Scientist: The target is a ricin B lectin domain-containing protein from Physalacriaceae.

Target sequence: MLCDKFLVLSSLFLATLAQLPLEVASGDQSVKFVNKHSDSSVRSYTLGTENIFVPFVAVNGSEHEEWDVSKTQGGYTIENVATGGFIKAEDKRLVTTESDGDATTFAISTAGEGSYVIKLPYEDLVWTVQDPVNYQGAVMLSPSVGSDAQLWYLDKVDECYAD

Starting minibinder sequence: MEAIPVEELEVTFDPLALVLTLKLKTSKGDFEYIVSPTNESVSAGARAVGETLIITLNGERFAKKASDSMREGVVDIISEINRRRQ

In silico complex, binder last:
Amino acid sequence: MLCDKFLVLSSLFLATLAQLPLEVASGDQSVKFVNKHSDSSVRSYTLGTENIFVPFVAVNGSEHEEWDVSKTQGGYTIENVATGGFIKAEDKRLVTTESDGDATTFAISTAGEGSYVIKLPYEDLVWTVQDPVNYQGAVMLSPSVGSDAQLWYLDKVDECYAD
Amino acid sequence: MEAIPVEELEVTFDPLALVLTLKLKTSKGDFEYIVSPTNESVSAGARAVGETLIITLNGERFAKKASDSMREGVVDIISEINRRRQ
Repeated sequence: MLCDKFLVLSSLFLATLAQLPLEVASGDQSVKFVNKHSDSSVRSYTLGTENIFVPFVAVNGSEHEEWDVSKTQGGYTIENVATGGFIKAEDKRLVTTESDGDATTFAISTAGEGSYVIKLPYEDLVWTVQDPVNYQGAVMLSPSVGSDAQLWYLDKVDECYAD
Repeated sequence: MEAIPVEELEVTFDPLALVLTLKLKTSKGDFEYIVSPTNESVSAGARAVGETLIITLNGERFAKKASDSMREGVVDIISEINRRRQ
């Protein structure tokens, strides 16, 4: 009967949604975005005049798959270590841009088992690897459906657990 | 020389289809190759040697000085396309 008082919901959800490590949230610790479904790491390159944003299966480390996440009002901006480009949403595509003023602010929240969902703050549009069969080379914004293709690990670049 | 020097290299990439288009202007002519997981008519490889990008296309070697991002991007994209063919 009294389970709808909502007092517990508000405090619990706020604490859960704010759980990026401080050094990651400040941009002091670069991360990789690794998709749970494809094991792809997101990379950015500049090819001639174009900046591209692609999920690749990681072979070896590269600054092109390393990103600095910085907290801003309302969320986070995300900058590529190699190119200096910022992730920007254009319709349902993710691109990078050299203009820091054009960077998209994303919401990043925990989704259990060390995974995260990355989304537009006020829309049901989450980062999704478009790979129904053969590992398509795109990350798109799609409505959340609870798919592993919408879950991401933020792996610290220099993190090592093996002795 | 073993590699054809490339005077102008134009690279475009469609990440949704994994289609890499290479347009090469050389003294031996202009070449266009479309590299993708489904285009079996083009065999491609790439590697960097110092500041030089070496691209092998259907057995022909091409060489061009390129930026770090161009070298790394072309090498990584061709490697990913080849991985998906297997």

All structures, and all verdicts on whether a mutation helps, hurts or preserves binding, are computed rather than measured.

The first design combines R47S, D68E and E80N. The binder's Arg47, on a strand, and Asp68, on the helix, make no lasting target contact, while its helical Glu80 rests against target Phe56. In the model, do these mutations tighten or loosen the complex?

Colleague: They tighten the modelled complex greatly, and this becomes the running best. Glu68 hydrogen-bonds to target His64, replacing a bond from binder Glu72. Asn80 stays against target Phe56, now joined by binder Leu18, and Ser47 remains uninvolved. Glutamate's extra reach may help, but no mutation is isolated.

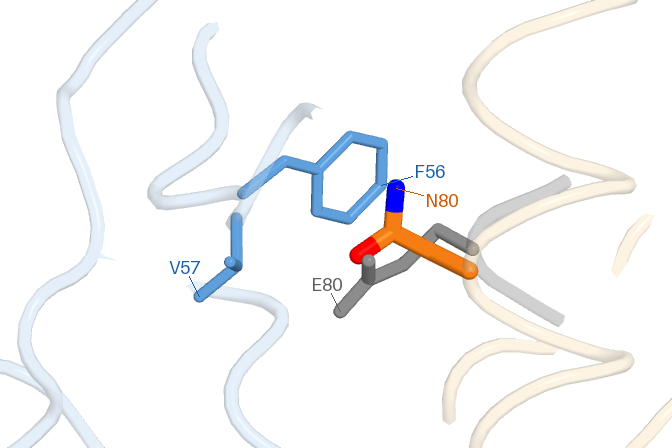
E80N beside target Phe56 and Val57, with the old side chain gray, the new one orange and target residues blue. Here and below, any dashes link polar atoms that lie close in one sampled model; the description keeps to bonds found in a majority of the models.

Scientist: On the binder's helix, Met70 touches target Leu47, and Ile77 touches target Ile52 and Phe56. Would the M70W, I77W variant bind better or worse than the running best?

Colleague: Far worse, by prediction. No reliable bound arrangement emerges, so the new contacts are unknown. Tryptophans may simply be too bulky where the helix meets the target's strands.

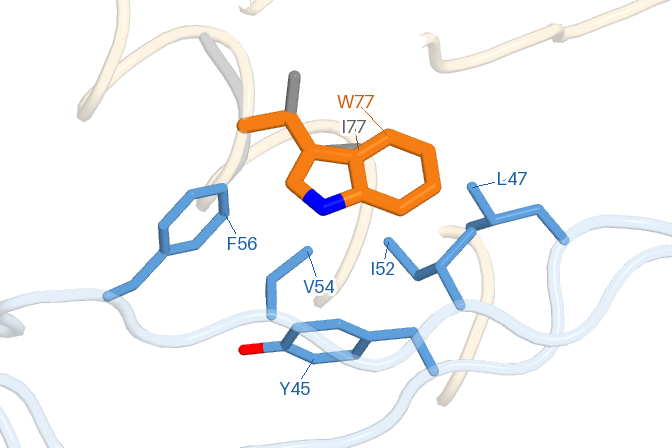
I77W overlaid on the earlier design's pose, near target Leu47, Ile52 and Phe56.

Scientist: Binder Thr12, on the first strand, grazes target Glu50, while Ile77 lies against target Ile52 and Phe56. Does the binder do better with T12N and I77V?

Colleague: No, predicted binding is worse. Asn12 brushes target Leu47, and Val77 meets target Phe53 instead. Binder Phe13 trades target Val54 and Phe56 for Leu47 and Phe53. The interface seems to slip, perhaps because valine underfills isoleucine's space.

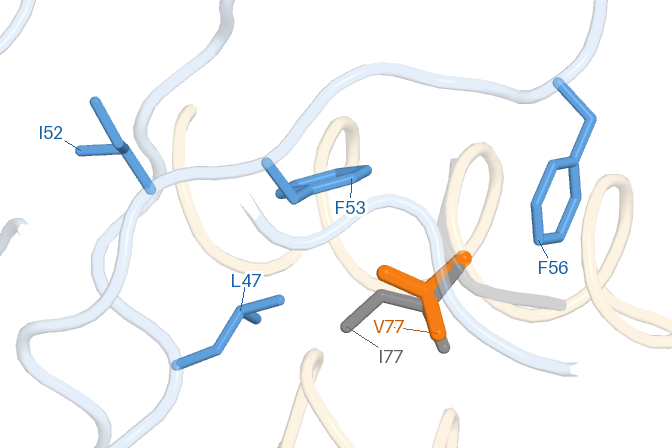
I77V with target Leu47, Ile52, Phe53 and Phe56.

Scientist: In the binder's loops, Pro15 touches target Arg93 and Ala138 and shares a backbone hydrogen bond with Gly137, while Thr38 skims target Tyr135. Binder Thr12 is near target Glu50. Is the T12E, P15V, T38D variant predicted to bind more strongly?

Colleague: No, it appears to bind more weakly in the model. Val15 touches target Phe53 and Ala138 without that backbone bond, and neither new acid finds a steady partner. Proline's rigidity may help shape the loop.

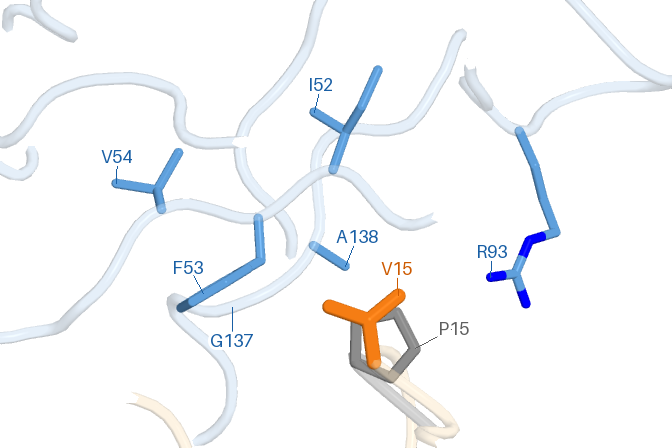
P15V with target Phe53, Arg93, Gly137 and Ala138.

Scientist: Along the binder's helix, Glu68 bonds to target His64, Gly73 lightly touches target Tyr45 and Leu47, and Ile77 meets target Ile52 and Phe56. Which direction does predicted affinity move with E68T, G73W and I77W?

Colleague: Sharply downward, and the model cannot place the binder with confidence. Glycine probably lets the helix approach closely, which large rings would prevent, though the shorter residue at 68 could also contribute.

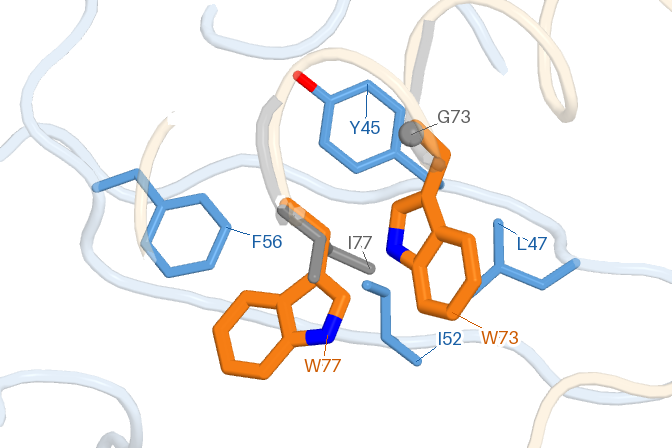
G73W and I77W overlaid on the earlier design's pose, near target Tyr45, Leu47, Ile52 and Phe56.

Scientist: The binder's helical Glu72 leans on target Tyr45 and His64, and its neighbour Gly73 just reaches target Tyr45 and Leu47. Is E72L with G73Y an upgrade?

Colleague: No, a large predicted downgrade, again without a trustworthy complex. Both designs with an aromatic ring at 73 suggest there is little room there, although neither changes that position alone.

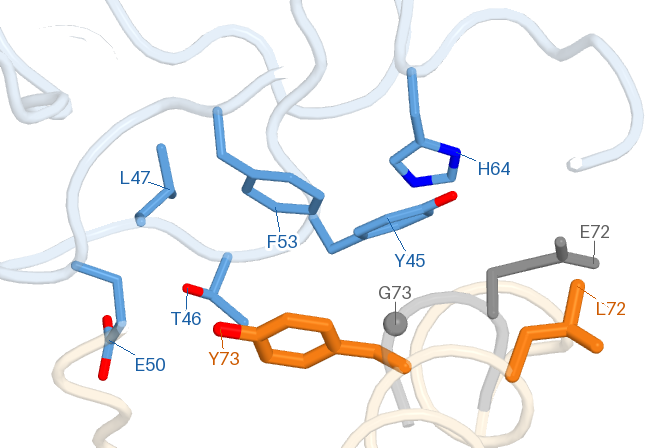
E72L and G73Y with target Tyr45, Leu47 and His64.

Scientist: On the same helix, Asp76 forms a salt bridge with target Arg43, hydrogen-bonds to Tyr45 and lies against Tyr45 and Phe56. Binder Glu72 touches target Tyr45 and His64, and binder Arg83 touches target Val57. Do E72Q, D76N and R83M tighten or loosen the modelled complex?

Colleague: They loosen it greatly. Gln72 and Asn76 only rest against target Tyr45, and Met83 grazes target Tyr135. Asparagine resembles aspartate in shape but lacks its charge, so the lost salt bridge and hydrogen bond are likely suspects.

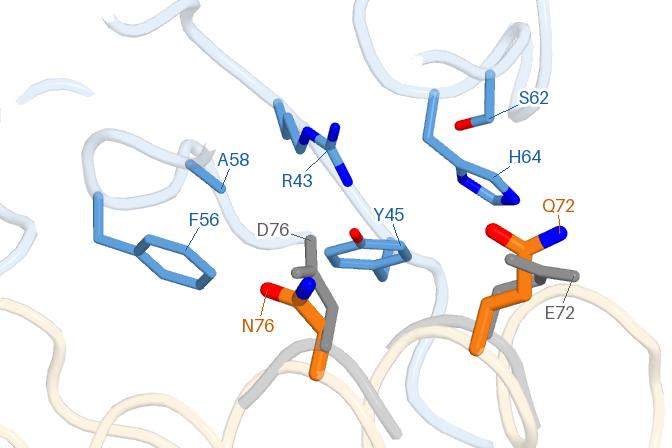
D76N and E72Q with target Arg43, Tyr45, Phe56 and His64.

Scientist: Binder Thr12 still skims target Glu50, and Glu72 still meets target Tyr45 and His64. Would the T12K, E72A variant bind better or worse than the running best?

Colleague: Better, the prediction says, so both mutations join the running best. Lys12 only brushes target Glu50, and Ala72 keeps target Tyr45 while releasing His64. The contacts don't explain the gain. A positive charge near Glu50 might help, as might thinning the acids on the binder's helix.

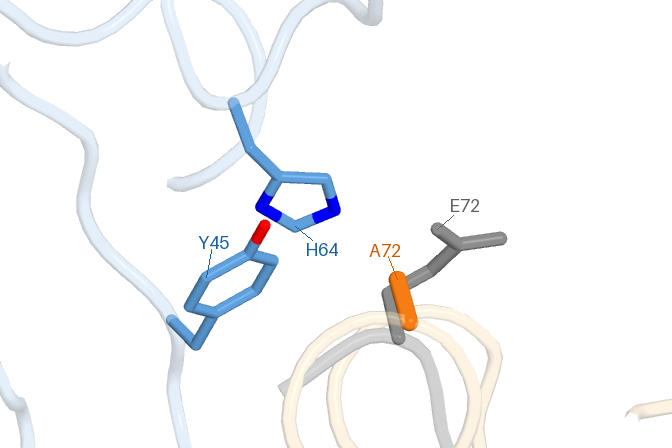
E72A beside target Tyr45 and His64.

Scientist: Binder Glu68 bonds to target His64, and next along the helix, Ser69 nestles against target Thr46 and hydrogen-bonds to its backbone. Does the binder do better with E68S and S69W?

Colleague: No, it is predicted to do far worse, with no dependable placement on the target. Tryptophan probably cannot fit where a small hydroxyl approaches the backbone, and serine at 68 may fall short of the histidine.

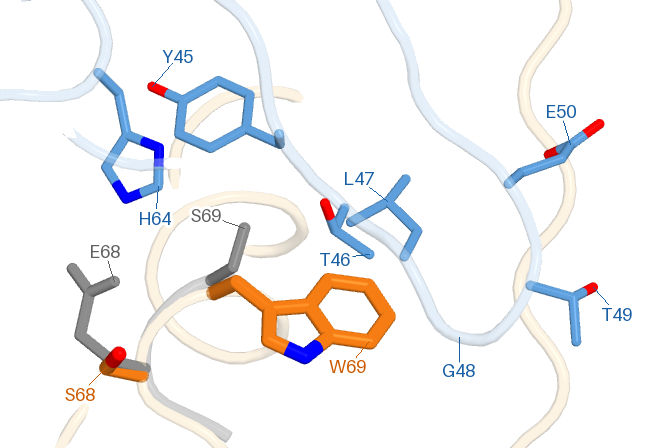
S69W and E68S overlaid on the earlier design's pose, near target Thr46, Leu47 and His64.

Scientist: Binder Pro15 now only skims target Val54, Arg93, Gly137 and Ala138. Ile77 meets target Ile52 and Phe56, while Asn80 touches target Phe56 and bonds to Val57's backbone. Is the P15V, I77A, N80M variant predicted to bind more strongly?

Colleague: No, much more weakly. Val15 meets target Asn51, Phe53 and Ala138, Met80 shifts to target Phe53, and Ala77 has no stable partner. Binder Phe13 and Leu18 also leave target Phe56. Dismantling the cluster around that ring probably explains much of the loss.

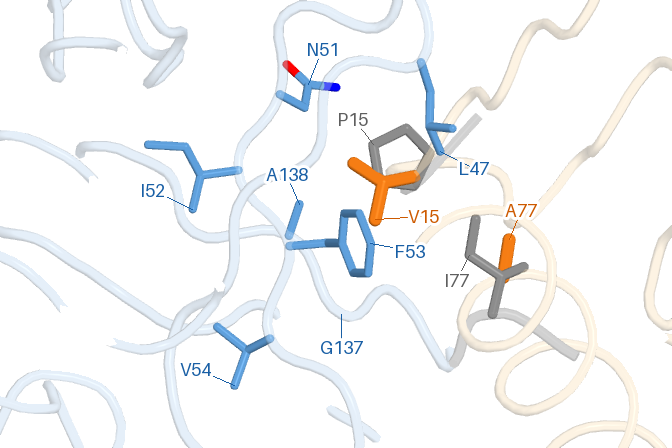
P15V and I77A with target Asn51, Ile52, Phe53 and Ala138.

Scientist: Binder Pro15 has those same light contacts, and Met70 sits against target Leu47. Which direction does affinity move with P15H and M70I?

Colleague: Downward, as computed. His15 hydrogen-bonds to target Arg93 and Ile70 keeps target Leu47, but binder Leu16 loses target Ala138. The new bond may not repay disturbing the loop, though isoleucine's branching could also suit the helix less well.

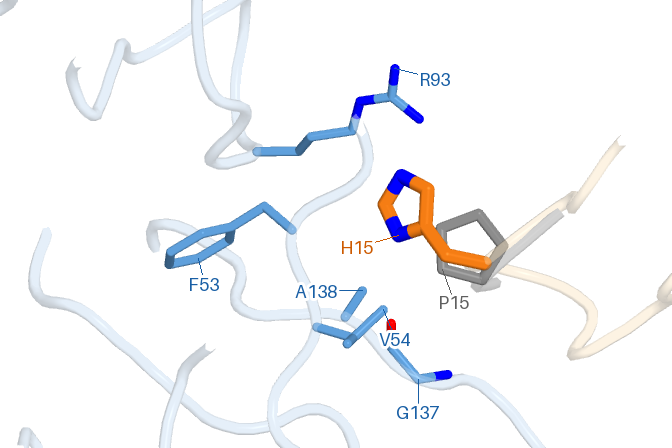
P15H with target Val54, Arg93, Gly137 and Ala138.

Scientist: On the binder's helix, Ala72 touches target Tyr45, Asp76 engages target Arg43, Tyr45 and Phe56, and Arg84 lies against target Tyr135. Is the combination A72V, D76Q and R84N an upgrade?

Colleague: No, a steep downgrade in the model. Val72 touches target Tyr45 and His64, while Asn84 merely grazes target Asn134 and Tyr135. Gln76 stays against both aromatic rings but loses the salt bridge and hydrogen bond, suggesting that filling this space is insufficient.

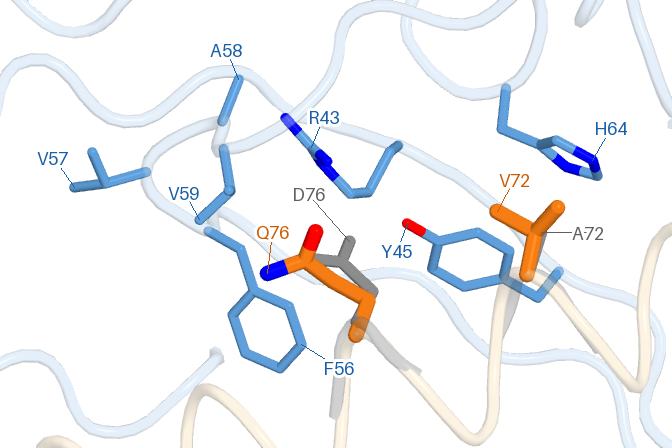
D76Q and A72V with target Arg43, Tyr45, Phe56 and His64.

Scientist: Binder Ser69 bonds to the backbone of target Thr46, Ala72 touches target Tyr45, and Asp76 bonds to target Arg43 and Tyr45. In the model, do S69M, A72L and D76T tighten or loosen the complex?

Colleague: They loosen the modelled complex severely, leaving no credible geometry to inspect. Removing the serine hydroxyl and the aspartate charge while adding bulk plausibly unseats the helix.

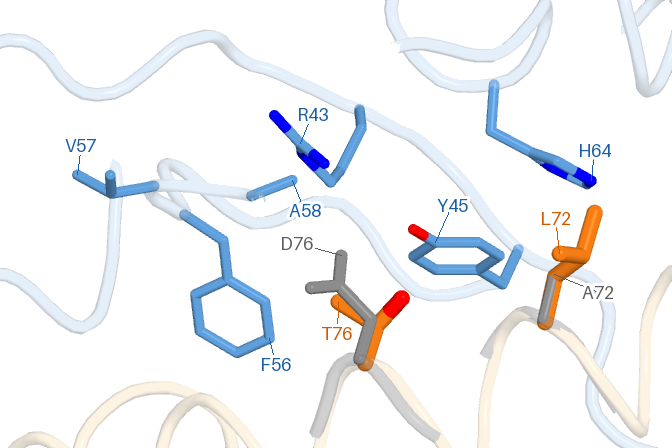
D76T and A72L overlaid on the earlier design's pose, near target Arg43, Tyr45, Phe56 and His64.

Scientist: Binder Ala48, on a strand, has no regular target partner. Ala72 touches target Tyr45, and Asn80 engages target Phe56 and Val57's backbone. Would the A48S, A72E, N80Q variant bind better or worse?

Colleague: Neither; predicted binding is about the same, and the running best stands. Gln80 reproduces asparagine's contacts, Glu72 regains target His64, and Ser48 stays uninvolved. Either amide seems to suit position 80. Restoring glutamate without evident cost also cautions against crediting Ala72 alone for the earlier gain.

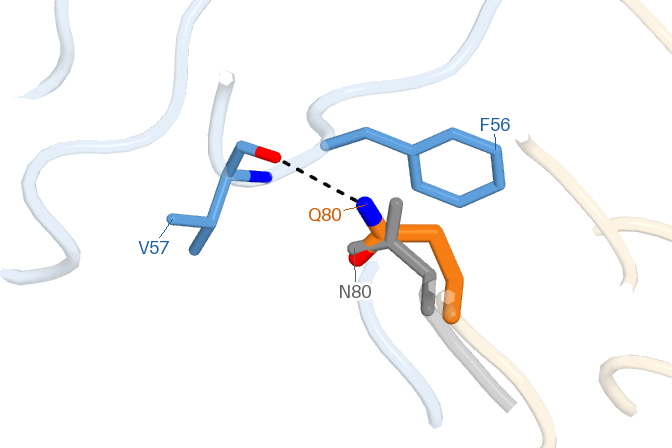
N80Q beside target Phe56 and Val57.

Scientist: Leu16, in a binder loop, rests on target Ala138 and Met140, and Glu68 bonds to target His64. Does the binder do better with L16D and E68L?

Colleague: No, it is predicted to do worse. Asp16 gains a salt bridge with target Arg93 but gives up the nonpolar contacts, and Leu68 touches target His64 without a hydrogen bond. A new charge pair, which must compete with water, apparently fails to cover those losses.

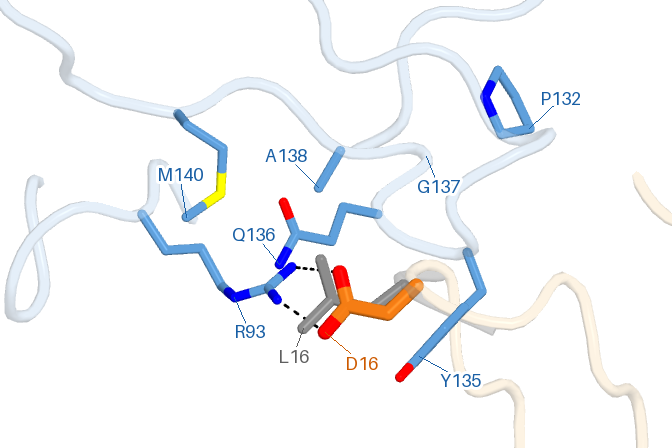
L16D with target Arg93, Ala138 and Met140.

Scientist: Binder Val49, on a strand, makes no persistent target contact, unlike Glu68 with its bond to target His64. Is the V49E, E68P variant predicted to bind more strongly?

Colleague: No, more weakly. Pro68 hardly reaches the histidine, although binder Arg84 picks up target Asn134. The missing hydrogen bond may matter, and either mutation could also disturb the binder's own fold.

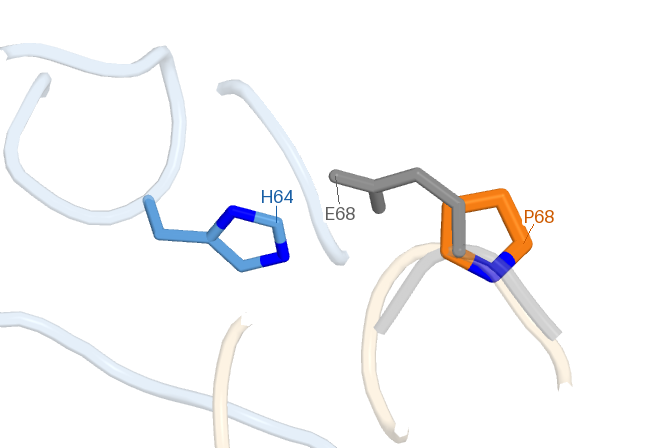
E68P beside target His64.

Scientist: Binder Glu68 bonds to target His64, Ala72 touches target Tyr45, and Ile77 fits against target Ile52 and Phe56. Which direction does affinity move with E68D, A72E and I77A?

Colleague: Far downward, by prediction. Glu72 hydrogen-bonds to target Ser62 and His64, but Asp68 only brushes that histidine. Ala77 scarcely reaches target Phe56, and binder Leu18 loses it. The added polar bonds seem unable to compensate for a hollowed hydrophobic centre and a shortened acid.

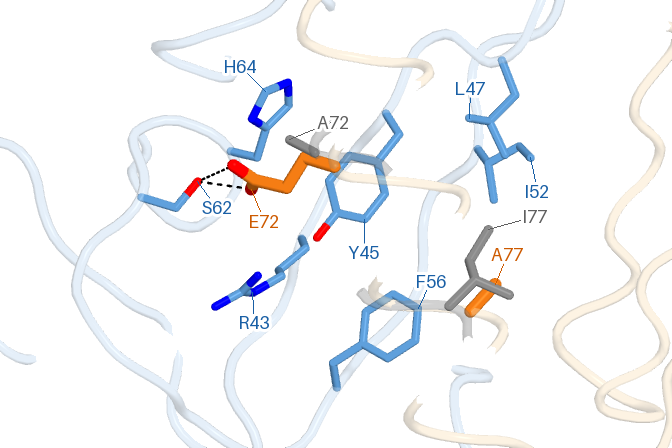
A72E and I77A with target Tyr45, Ile52, Phe56, Ser62 and His64.

Scientist: Binder Lys12 grazes target Glu50, and Asp76 bonds to target Arg43 and Tyr45 while touching Phe56. Is K12R with D76M an upgrade?

Colleague: No, a major predicted downgrade. Arg12 sits much as lysine does. Met76 touches target Tyr45 and Phe56 without the polar bonds, and binder Phe13, Leu18 and Ile77 all lose that phenylalanine. D76M is the likelier cause, since aspartate may help align the surrounding interface.

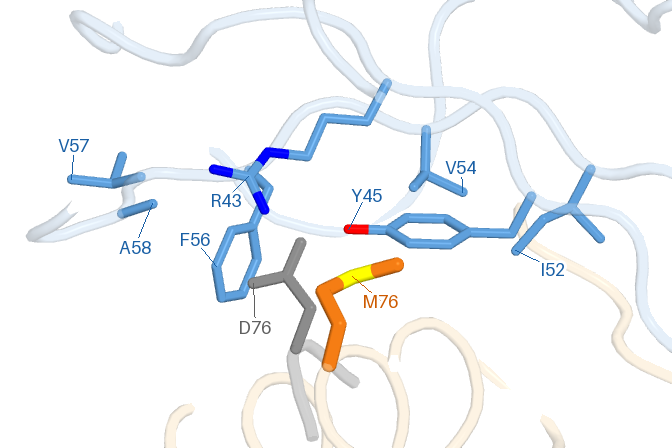
D76M with target Arg43, Tyr45 and Phe56.

Scientist: Which design is best overall?

Colleague: The one carrying T12K, R47S, D68E, E72A and E80N. It is predicted to bind far better than the starting design, with a confidently modelled interface.

Its sequence: MEAIPVEELEVKFDPLALVLTLKLKTSKGDFEYIVSPTNESVSAGASAVGETLIITLNGERFAKKASESMRAGVVDIISNINRRRQ

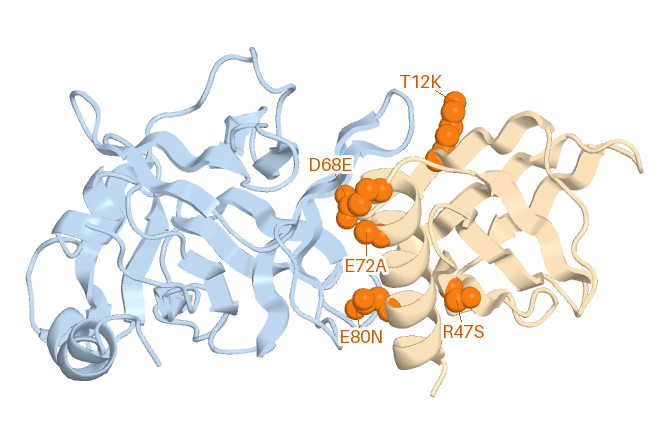
The whole final complex, with the target pale blue, the binder pale orange and side chains that differ from the start as orange spheres.

Scientist: What does this target want from a binder?

Colleague: The predictions favor a closely fitted hydrophobic cluster around target Phe56, supplied by binder Phe13, Leu18 and Ile77. Every design with something larger or smaller at 77 fares worse. Nearby, binder Val11 and Met70 cover target Leu47, binder Leu16 covers target Ala138 and Met140, and binder Arg84 rests on target Tyr135.

They also favor well-placed polar groups along the binder's helix: aspartate at 76 for target Arg43 and Tyr45, glutamate at 68 for target His64, serine at 69 for the backbone of target Thr46, and an amide at 80 for the backbone of target Val57. Binder position 72 accepts alanine or glutamate.

Because the mutations come in groups, these preferences are inferences. The predictions argue against large side chains at binder positions 69 and 73, tryptophan at 70 or 77, replacing Pro15, removing the charge at 76, and trading hydrophobic contact for a new polar bond.